The target is a type VI secretion protein from Burkholderiaceae, or possibly one domain of it. Its binding site consists mostly of β-strands rich in hydrophobic residues.

Target sequence: MTAQANLDTPIAVDAVLVGNAQLLDMLLGLPSAKWFAQREQLRRDHPKDLNVVSYEVVPGQMIPAAPFAFKGQRAAGVLVFADYQTPGAHRVRLDGGPANAVLLLGDQDLQLRSGPGKQ

The starting design, an 87-residue minibinder: NSSGFLRIIIFVEPPRRPDEAGRGEAWRVIALFRSLLRSERLSRRERRGILEAFREAARILEELGVPFSPRDRRAFEELERAAEAAR

This is the structural model for those sequences.
């Protein structure tokens, strides 16, 4: 409950595999709060182009990755959103191909520490 | 694309001065990456990517003050050698 009080409550983290470039461009304009508020509608509107894996994380947790696989479909990219309380993107972008990404979630934001990042 | 996987390894910053909970994290990281590297179907590129992620995970543990004992360091070096030698 000390220096990690912001992380005592679980934080939602969505890994989002995005199937087309126009949708990806739109999502890159969203702060995380908007993604979490709109994700159910976005998934309904784009059922073939969004594949979402959701985690709830607590301090000190290490989560082995769940594999993403699109059979016969190329992903335009992957976004990881974290539901921090503060305003901001709280988002990283990854290449949609096979990779191993390492993320560090601090008390203020998440960082991509290793992996196929993109701007 | 249909043959590959994206793996996302997430660390969440632990409480400062954990009451020894951090000692187990180094071994858990080593065990995770040992499991990933034991796949018989890894290409050299895939193996290199896993090793790069492992090195970053170790760096994160050092930054967070999690001890990386001499035993853990030997295990890390062993895993590096195995990953570099295997096909």
């Amino acid at each position: 409950m000390t220096a990690q009080a912001n992380l005592d409550t679980p934080i939602a983290v969505d890994a989002v595999l995005v199937g087309n470039a126009q949708l990806l461009d739109m999502l890159l304009g969203l702060p995380s709060a908007k993604w979490f508020a709109q994700r159910e509608q976005l998934r309904r509107d784009h059922p073939k182009d969004l594949n979402v894996v959701s985690y709830e994380v607590v301090p000190g947790q290490m989560i082995p990755a769940a594999p993403f696989a699109f059979k016969g479909q190329r992903a335009a990219g992957v976004l990881v959103f974290a539901d921090y309380q503060t305003p901001g993107a709280h988002r990283v972008r990854l290449d949609g191909g096979p990779a191993n990404a390492v993320l560090l979630l601090g008390d203020q934001d998440l960082q991509l520490r290793s992996g196929p990042g993109k701007q | 694309n249909s043959s590959g996987f994206l793996r996302i390894i997430i660390f969440v910053e632990p409480p400062r001065r954990p009451d020894e909970a951090g000692r187990g994290e180094a071994w858990r990281v080593i065990a995770l990456f040992r499991s990933l590297l034991r796949s018989e179907r890894l290409s050299r590129r895939e193996r290199r990517g896993i090793l790069e992620a492992f090195r970053e995970a170790a760096r994160i543990l050092e930054e967070l003050g999690v001890p990386f004992s001499p035993r853990d360091r030997r295990a890390f070096e062993e895993l590096e050698r195995a990953a570099e030698a295997a096909r």

The binder's first strand lies between two stretches of the target, making backbone hydrogen bonds to A99, A101, L103 and L105 on one side and G60, Q61 and I63 on the other. Its first helix touches target P64, and its second reaches target L104, R113 and S114.

All structures and binding changes here are computed predictions, not measurements. Each round alters the parent sequence, meaning the best design so far.

## Round 1: F11W

Binder F11 rests against target M62 and V102. What happens with a larger ring, F11W? The variant is a poorer predicted binder. W11 keeps the backbone bonds but trades target V102 for L104, while neighboring binder I10 loses target L103 and L105. The extra bulk may disturb how the strand sits.

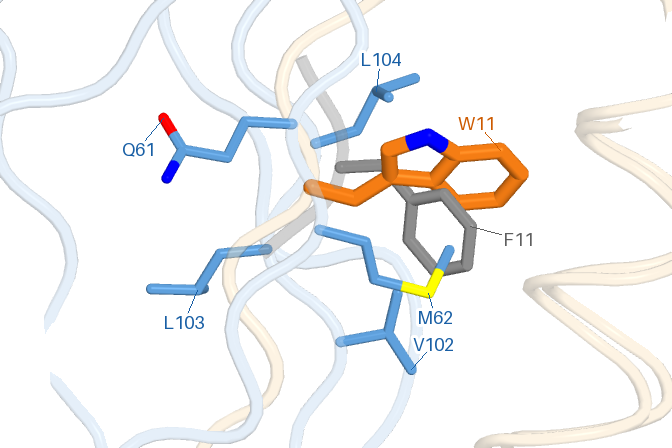
F11W near target M62, V102 and L104, with the old side chain gray, the new one orange and target residues blue. Only one of the repeated predictions is pictured each time, with dashes for its possible hydrogen bonds; the text follows the consensus of the predictions, so the two can differ.

## Round 2: E13D+E63Q

Binder E13 lies near the like-charged target D107, and binder E63 forms a salt bridge with target R113. How does E13D+E63Q fare? It comes out behind in the prediction. D13 adds a backbone bond to target G60 but stays near D107, and Q63 holds R113 by a hydrogen bond. Giving up an attraction between charges while keeping a repulsion could explain this, though neither substitution is tested alone.

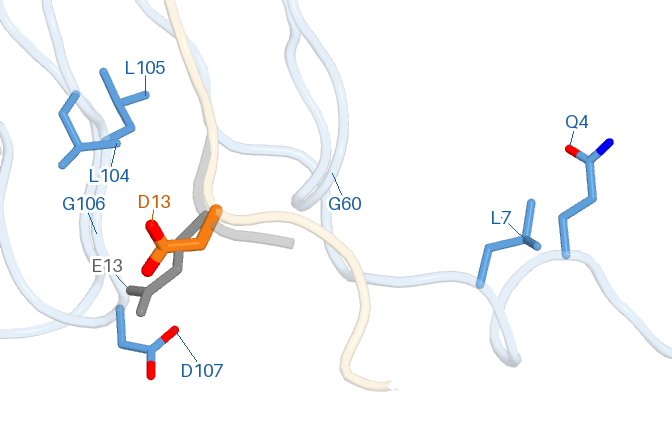
E13D beside target G60, L105 and D107.

## Round 3: I10Y

Midway along the binder strand, I10 touches target Y55, L103 and L105. Is there room for I10Y? The substitution is predicted to impair binding severely. No reliable bound arrangement emerges, perhaps because tyrosine is too large or too polar for this spot.

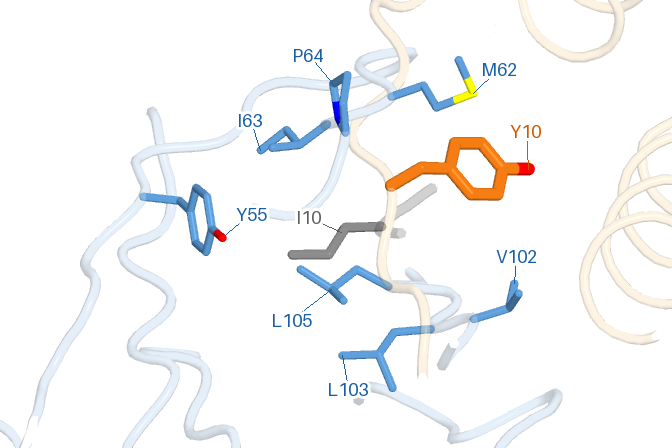
I10Y laid onto the earlier design's pose, among target Y55, L103 and L105.

## Round 4: P15T

In the loop after the strand, binder P15 leans on target P59. What does P15T do? It is predicted to improve binding and joins the parent sequence. T15 only grazes target P59 and G60, but binder L6 gains a backbone bond to target F70, and binder I10 reaches target F68. Removing a rigid proline may let the strand settle better.

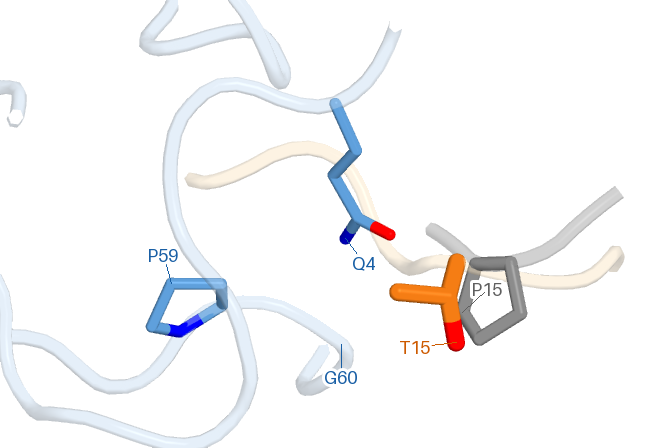
P15T next to target P59 and G60.

## Round 5: I10L

Binder I10 now contacts target F68, L103 and L105. Does moving its branch point with I10L matter? Predicted binding is about the same, so the parent sequence keeps isoleucine. L10 touches target V13 and L103, and binder R7 picks up target P67. Taken with the tyrosine result, this suggests that a medium-sized aliphatic side chain matters more than its exact shape.

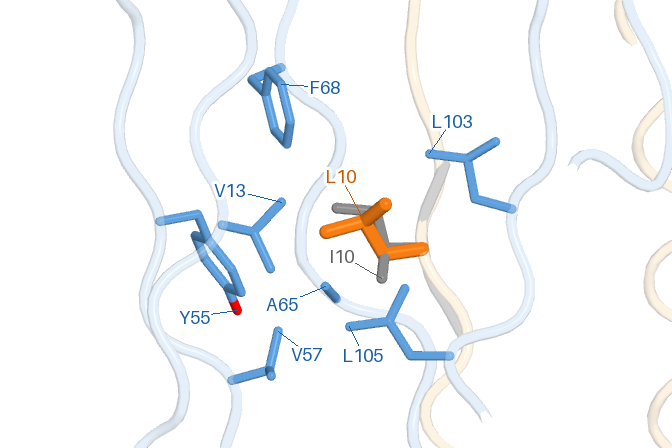
I10L among target V13, F68, L103 and L105.

## Round 6: F5V+R71A

Early in the strand, binder F5 currently lies against target K71, while R71, in the binder's third helix, has no lasting target contact. Where does F5V+R71A land? It comes out ahead in the prediction, and both substitutions carry forward. V5 meets target P67 and keeps the backbone bond to target A99, and binder T15 gains target L7. A71 still makes no regular contact. Valine may suit the strand better, but the credit cannot be assigned to either change.

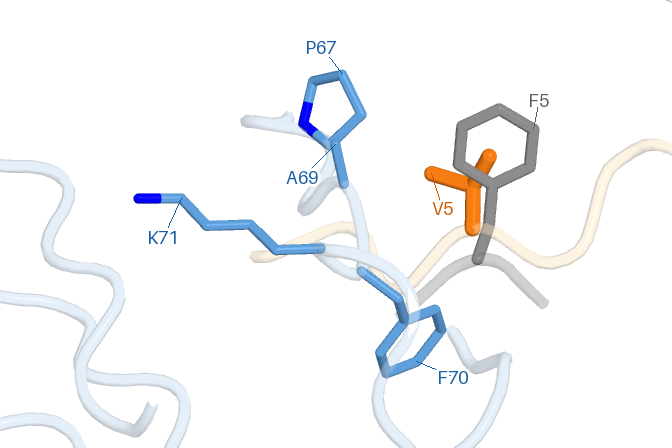
F5V near target P67, A69 and K71.

## Round 7: P14Y

Binder P14, in the loop, just brushes target P59 and G60. What comes of P14Y? This design is predicted to bind more weakly. Y14 settles against target G60, so the contacts offer no clear explanation. This proline may help shape the loop.

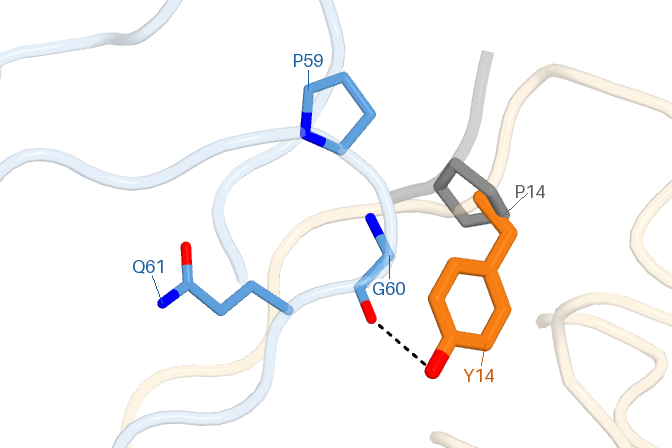
P14Y beside target P59, G60 and Q61.

## Round 8: A58V

A58, in the binder's second helix, makes no consistent contact with the target. Does A58V make a difference? It is predicted to boost binding greatly and enters the parent sequence. V58 also stays off the target, yet binder A26 now touches target M62 and binder V12 touches target Q61, while binder E56 loses target V102. The effect looks indirect: valine may alter how the helices pack and what they present to the target.

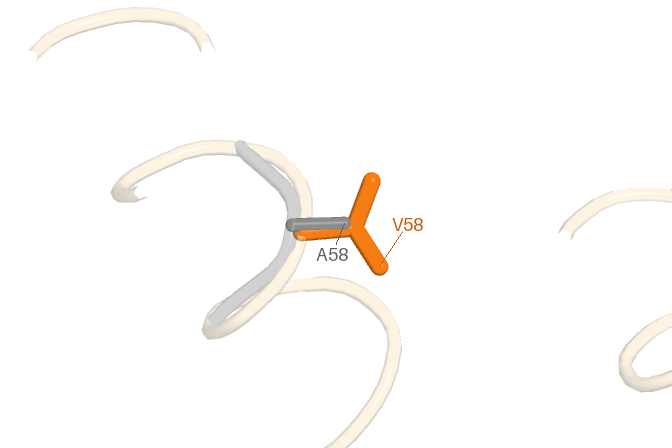
A58V, with no target residue close enough to be drawn.

## Round 9: V12T+I60G

Binder V12 nestles among target V57, V58, P59, Q61 and L105, and binder I60 covers target L104 and R113. How does the design respond to V12T+I60G? It becomes a far poorer predicted binder, with no dependable placement on the target. Threonine brings a hydroxyl into a mostly nonpolar cluster, while glycine removes a packing side chain and tends to weaken helices. Either or both could be responsible.

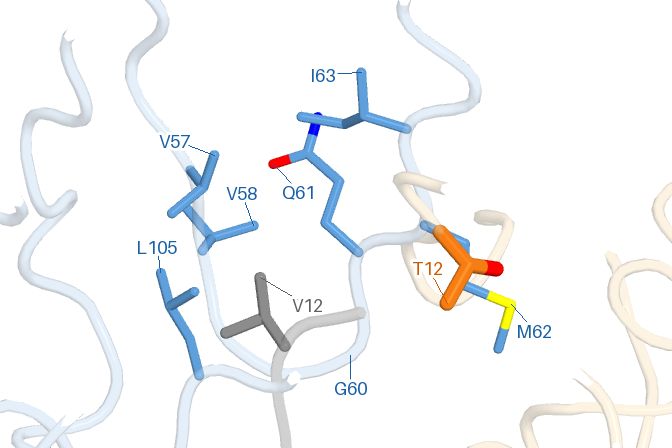
V12T laid onto the earlier design's pose, near target V57, V58, Q61 and L105.

## Round 10: F11D+R28L

Binder F11 still contacts target M62 and V102, while R28, in the binder's first helix, has no regular target partner. What follows from F11D+R28L? The pair falls far behind in the prediction, and the complex cannot be modelled with confidence. A charge on a hydrophobic patch is the likelier cause, although R28L may contribute.

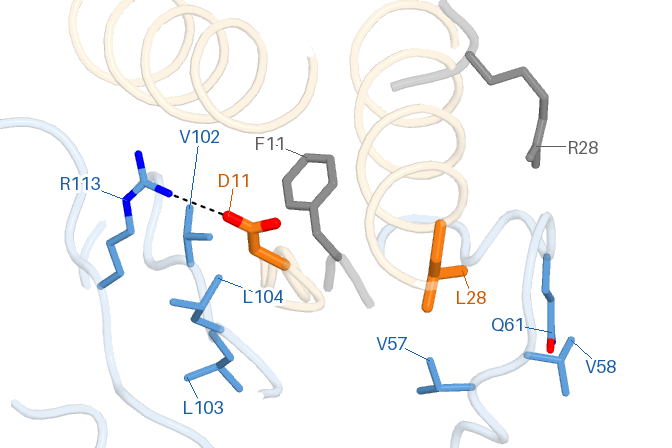
F11D+R28L, with target residues including V102, L103 and L104.

## Round 11: I8F+I60L

Binder I8 touches target P67, L94 and L103, and binder I60 sits on target L104 and R113. What about the all-hydrophobic pair I8F+I60L? It is predicted to diminish binding sharply. F8 adds packing against target A65 and A101, and L60 shifts from target L104 to V102. Meanwhile, binder V5 loses its backbone bond to target A99, and binder L6 loses packing with target F68 and A99. The ring may pry up the start of the strand, but its effect cannot be separated from the leucine's.

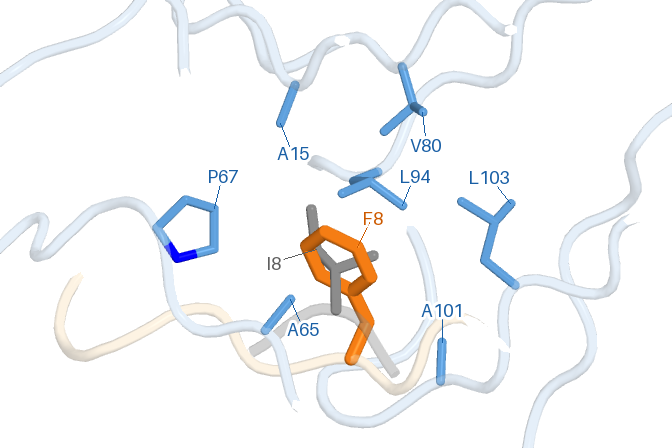
I8F among target A65, P67, L94, A101 and L103.

## Round 12: A53I

From the second helix, binder A53 only skims target N100, V102 and S114. What does the larger side chain of A53I bring? The variant is predicted to bind much more weakly. I53 does press against target N100 and V102, but binder A26 and L61 leave target M62 as binder V29 meets it, and binder V12 loses packing with target Q61. Isoleucine may act as a wedge that displaces the helices.

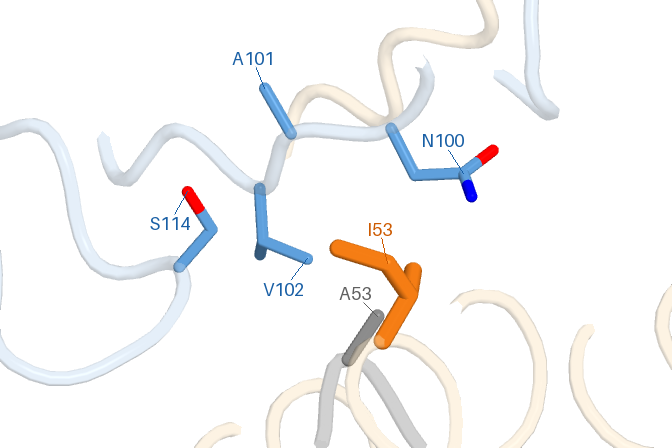
A53I facing target N100, V102 and S114.

## Round 13: R7A

Binder R7 holds target A99 and A101 through backbone bonds. Does trimming its side chain with R7A change anything? The substitution is predicted to impair binding. A7 touches target A66 and bonds to target N100 and A101. Target A99 now pairs with binder G4 in place of binder residues 5 and 7, and G4 lets go of target F70. Arginine may help keep this end of the strand aligned.

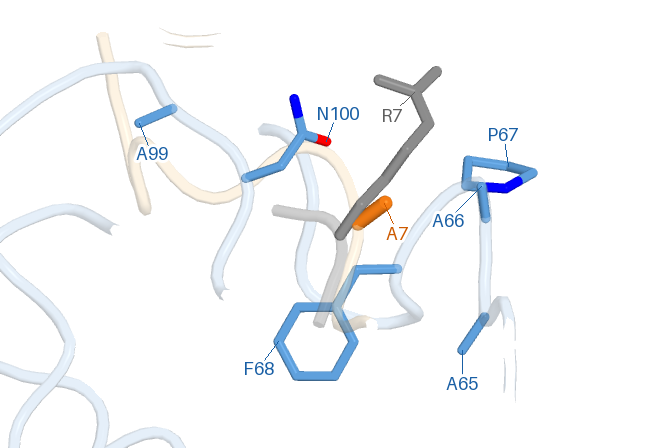
R7A near target A66, A99 and N100.

## Round 14: T15P

Binder T15 now rests on target L7 and P59. What happens when T15P restores the original residue? The design comes out far behind in the prediction. P15 keeps only target P59, binder L6 loses target L94, and binder A26 and L61 lose target M62. As in round 4, loop stiffness here seems to affect distant contacts.

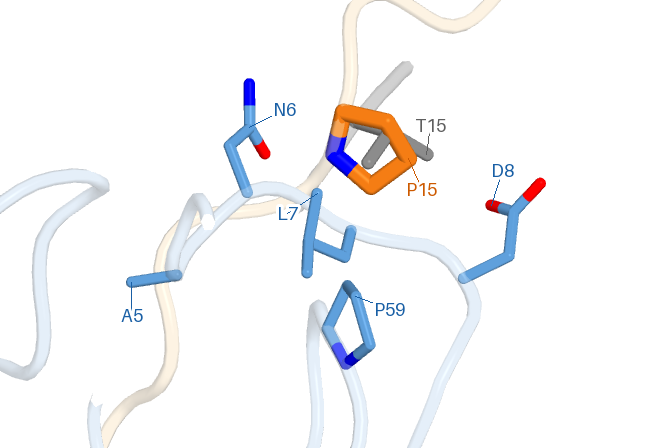
T15P beside target L7 and P59.

## Round 15: F11V

The ring of binder F11 spans target M62 and V102. How does the smaller, strand-friendly F11V compare? It gives a poorer predicted binder. V11 retains the backbone bonds and target M62 but misses V102. Among other shifts, binder L6 loses packing with target F68 and F70. With tryptophan also behind, phenylalanine appears to be a good size for this patch.

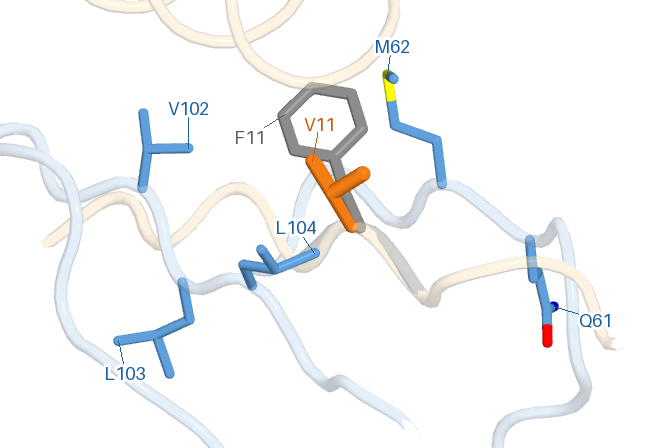
F11V near target M62, V102 and L104.

## Round 16: I10Q

Binder I10 touches target L105 and shares a backbone bond with target I63. Can the polar side chain of I10Q serve here? Binding is predicted to be far weaker, and no convincing complex forms. With leucine tolerated and tyrosine disfavored, the position seems to need both moderate size and nonpolar character.

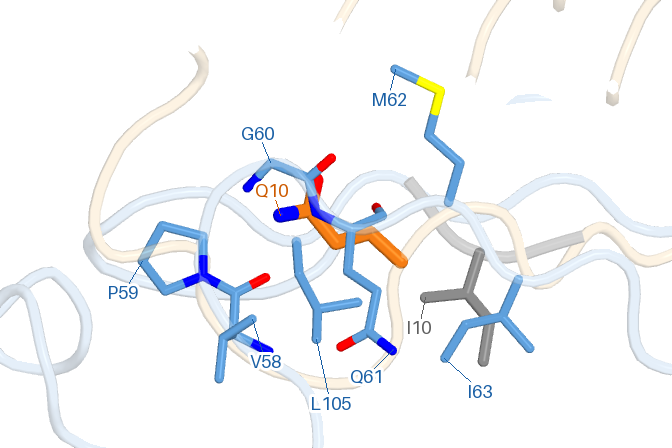
I10Q laid onto the earlier design's pose, near target I63 and L105.

## What this target wants

The best design is the one from round 8, carrying F5V+P15T+A58V+R71A. It is a far better predicted binder than the starting design, and its interface is modelled with confidence.

Final sequence: NSSGVLRIIIFVEPTRRPDEAGRGEAWRVIALFRSLLRSERLSRRERRGILEAFREAVRILEELGVPFSPADRRAFEELERAAEAAR

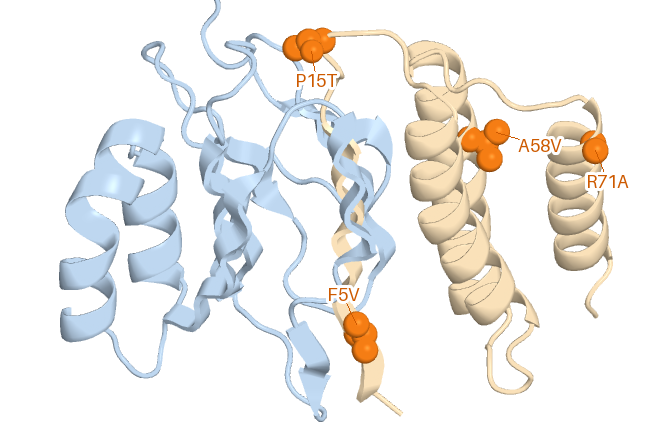
The final complex, with the target pale blue, the binder pale orange and side chains that differ from the start as orange spheres.

The predictions favor a binder strand that makes backbone bonds along both edges and carries well-fitted hydrophobic side chains. Binder L6 and I8 cover the region around target L94, and binder V12 fills the cluster by target V57 and L105. Binder position 10 does best with isoleucine or leucine, and position 11 with phenylalanine across target M62 and V102. Arginine is preferred to alanine at position 7.

Around that strand, the favored binder has proline at 14, threonine at 15, a small alanine at 53 and valine at 58, which appears to work without touching the target. Its A26 and L61 meet target M62, its I60 covers target L104, and its acidic E56 and E63 pair with target R113.

The predictions argue against tyrosine or glutamine at binder position 10, resizing the side chain at 11, proline at 15 and bulk at 53. Paired substitutions also cast doubt on polar residues at 11 and 12, a ring at 8, replacing I60 and neutralizing E63. Extra local contact is not enough: the favored side chains are those that fit while leaving the strand paired and the helices seated.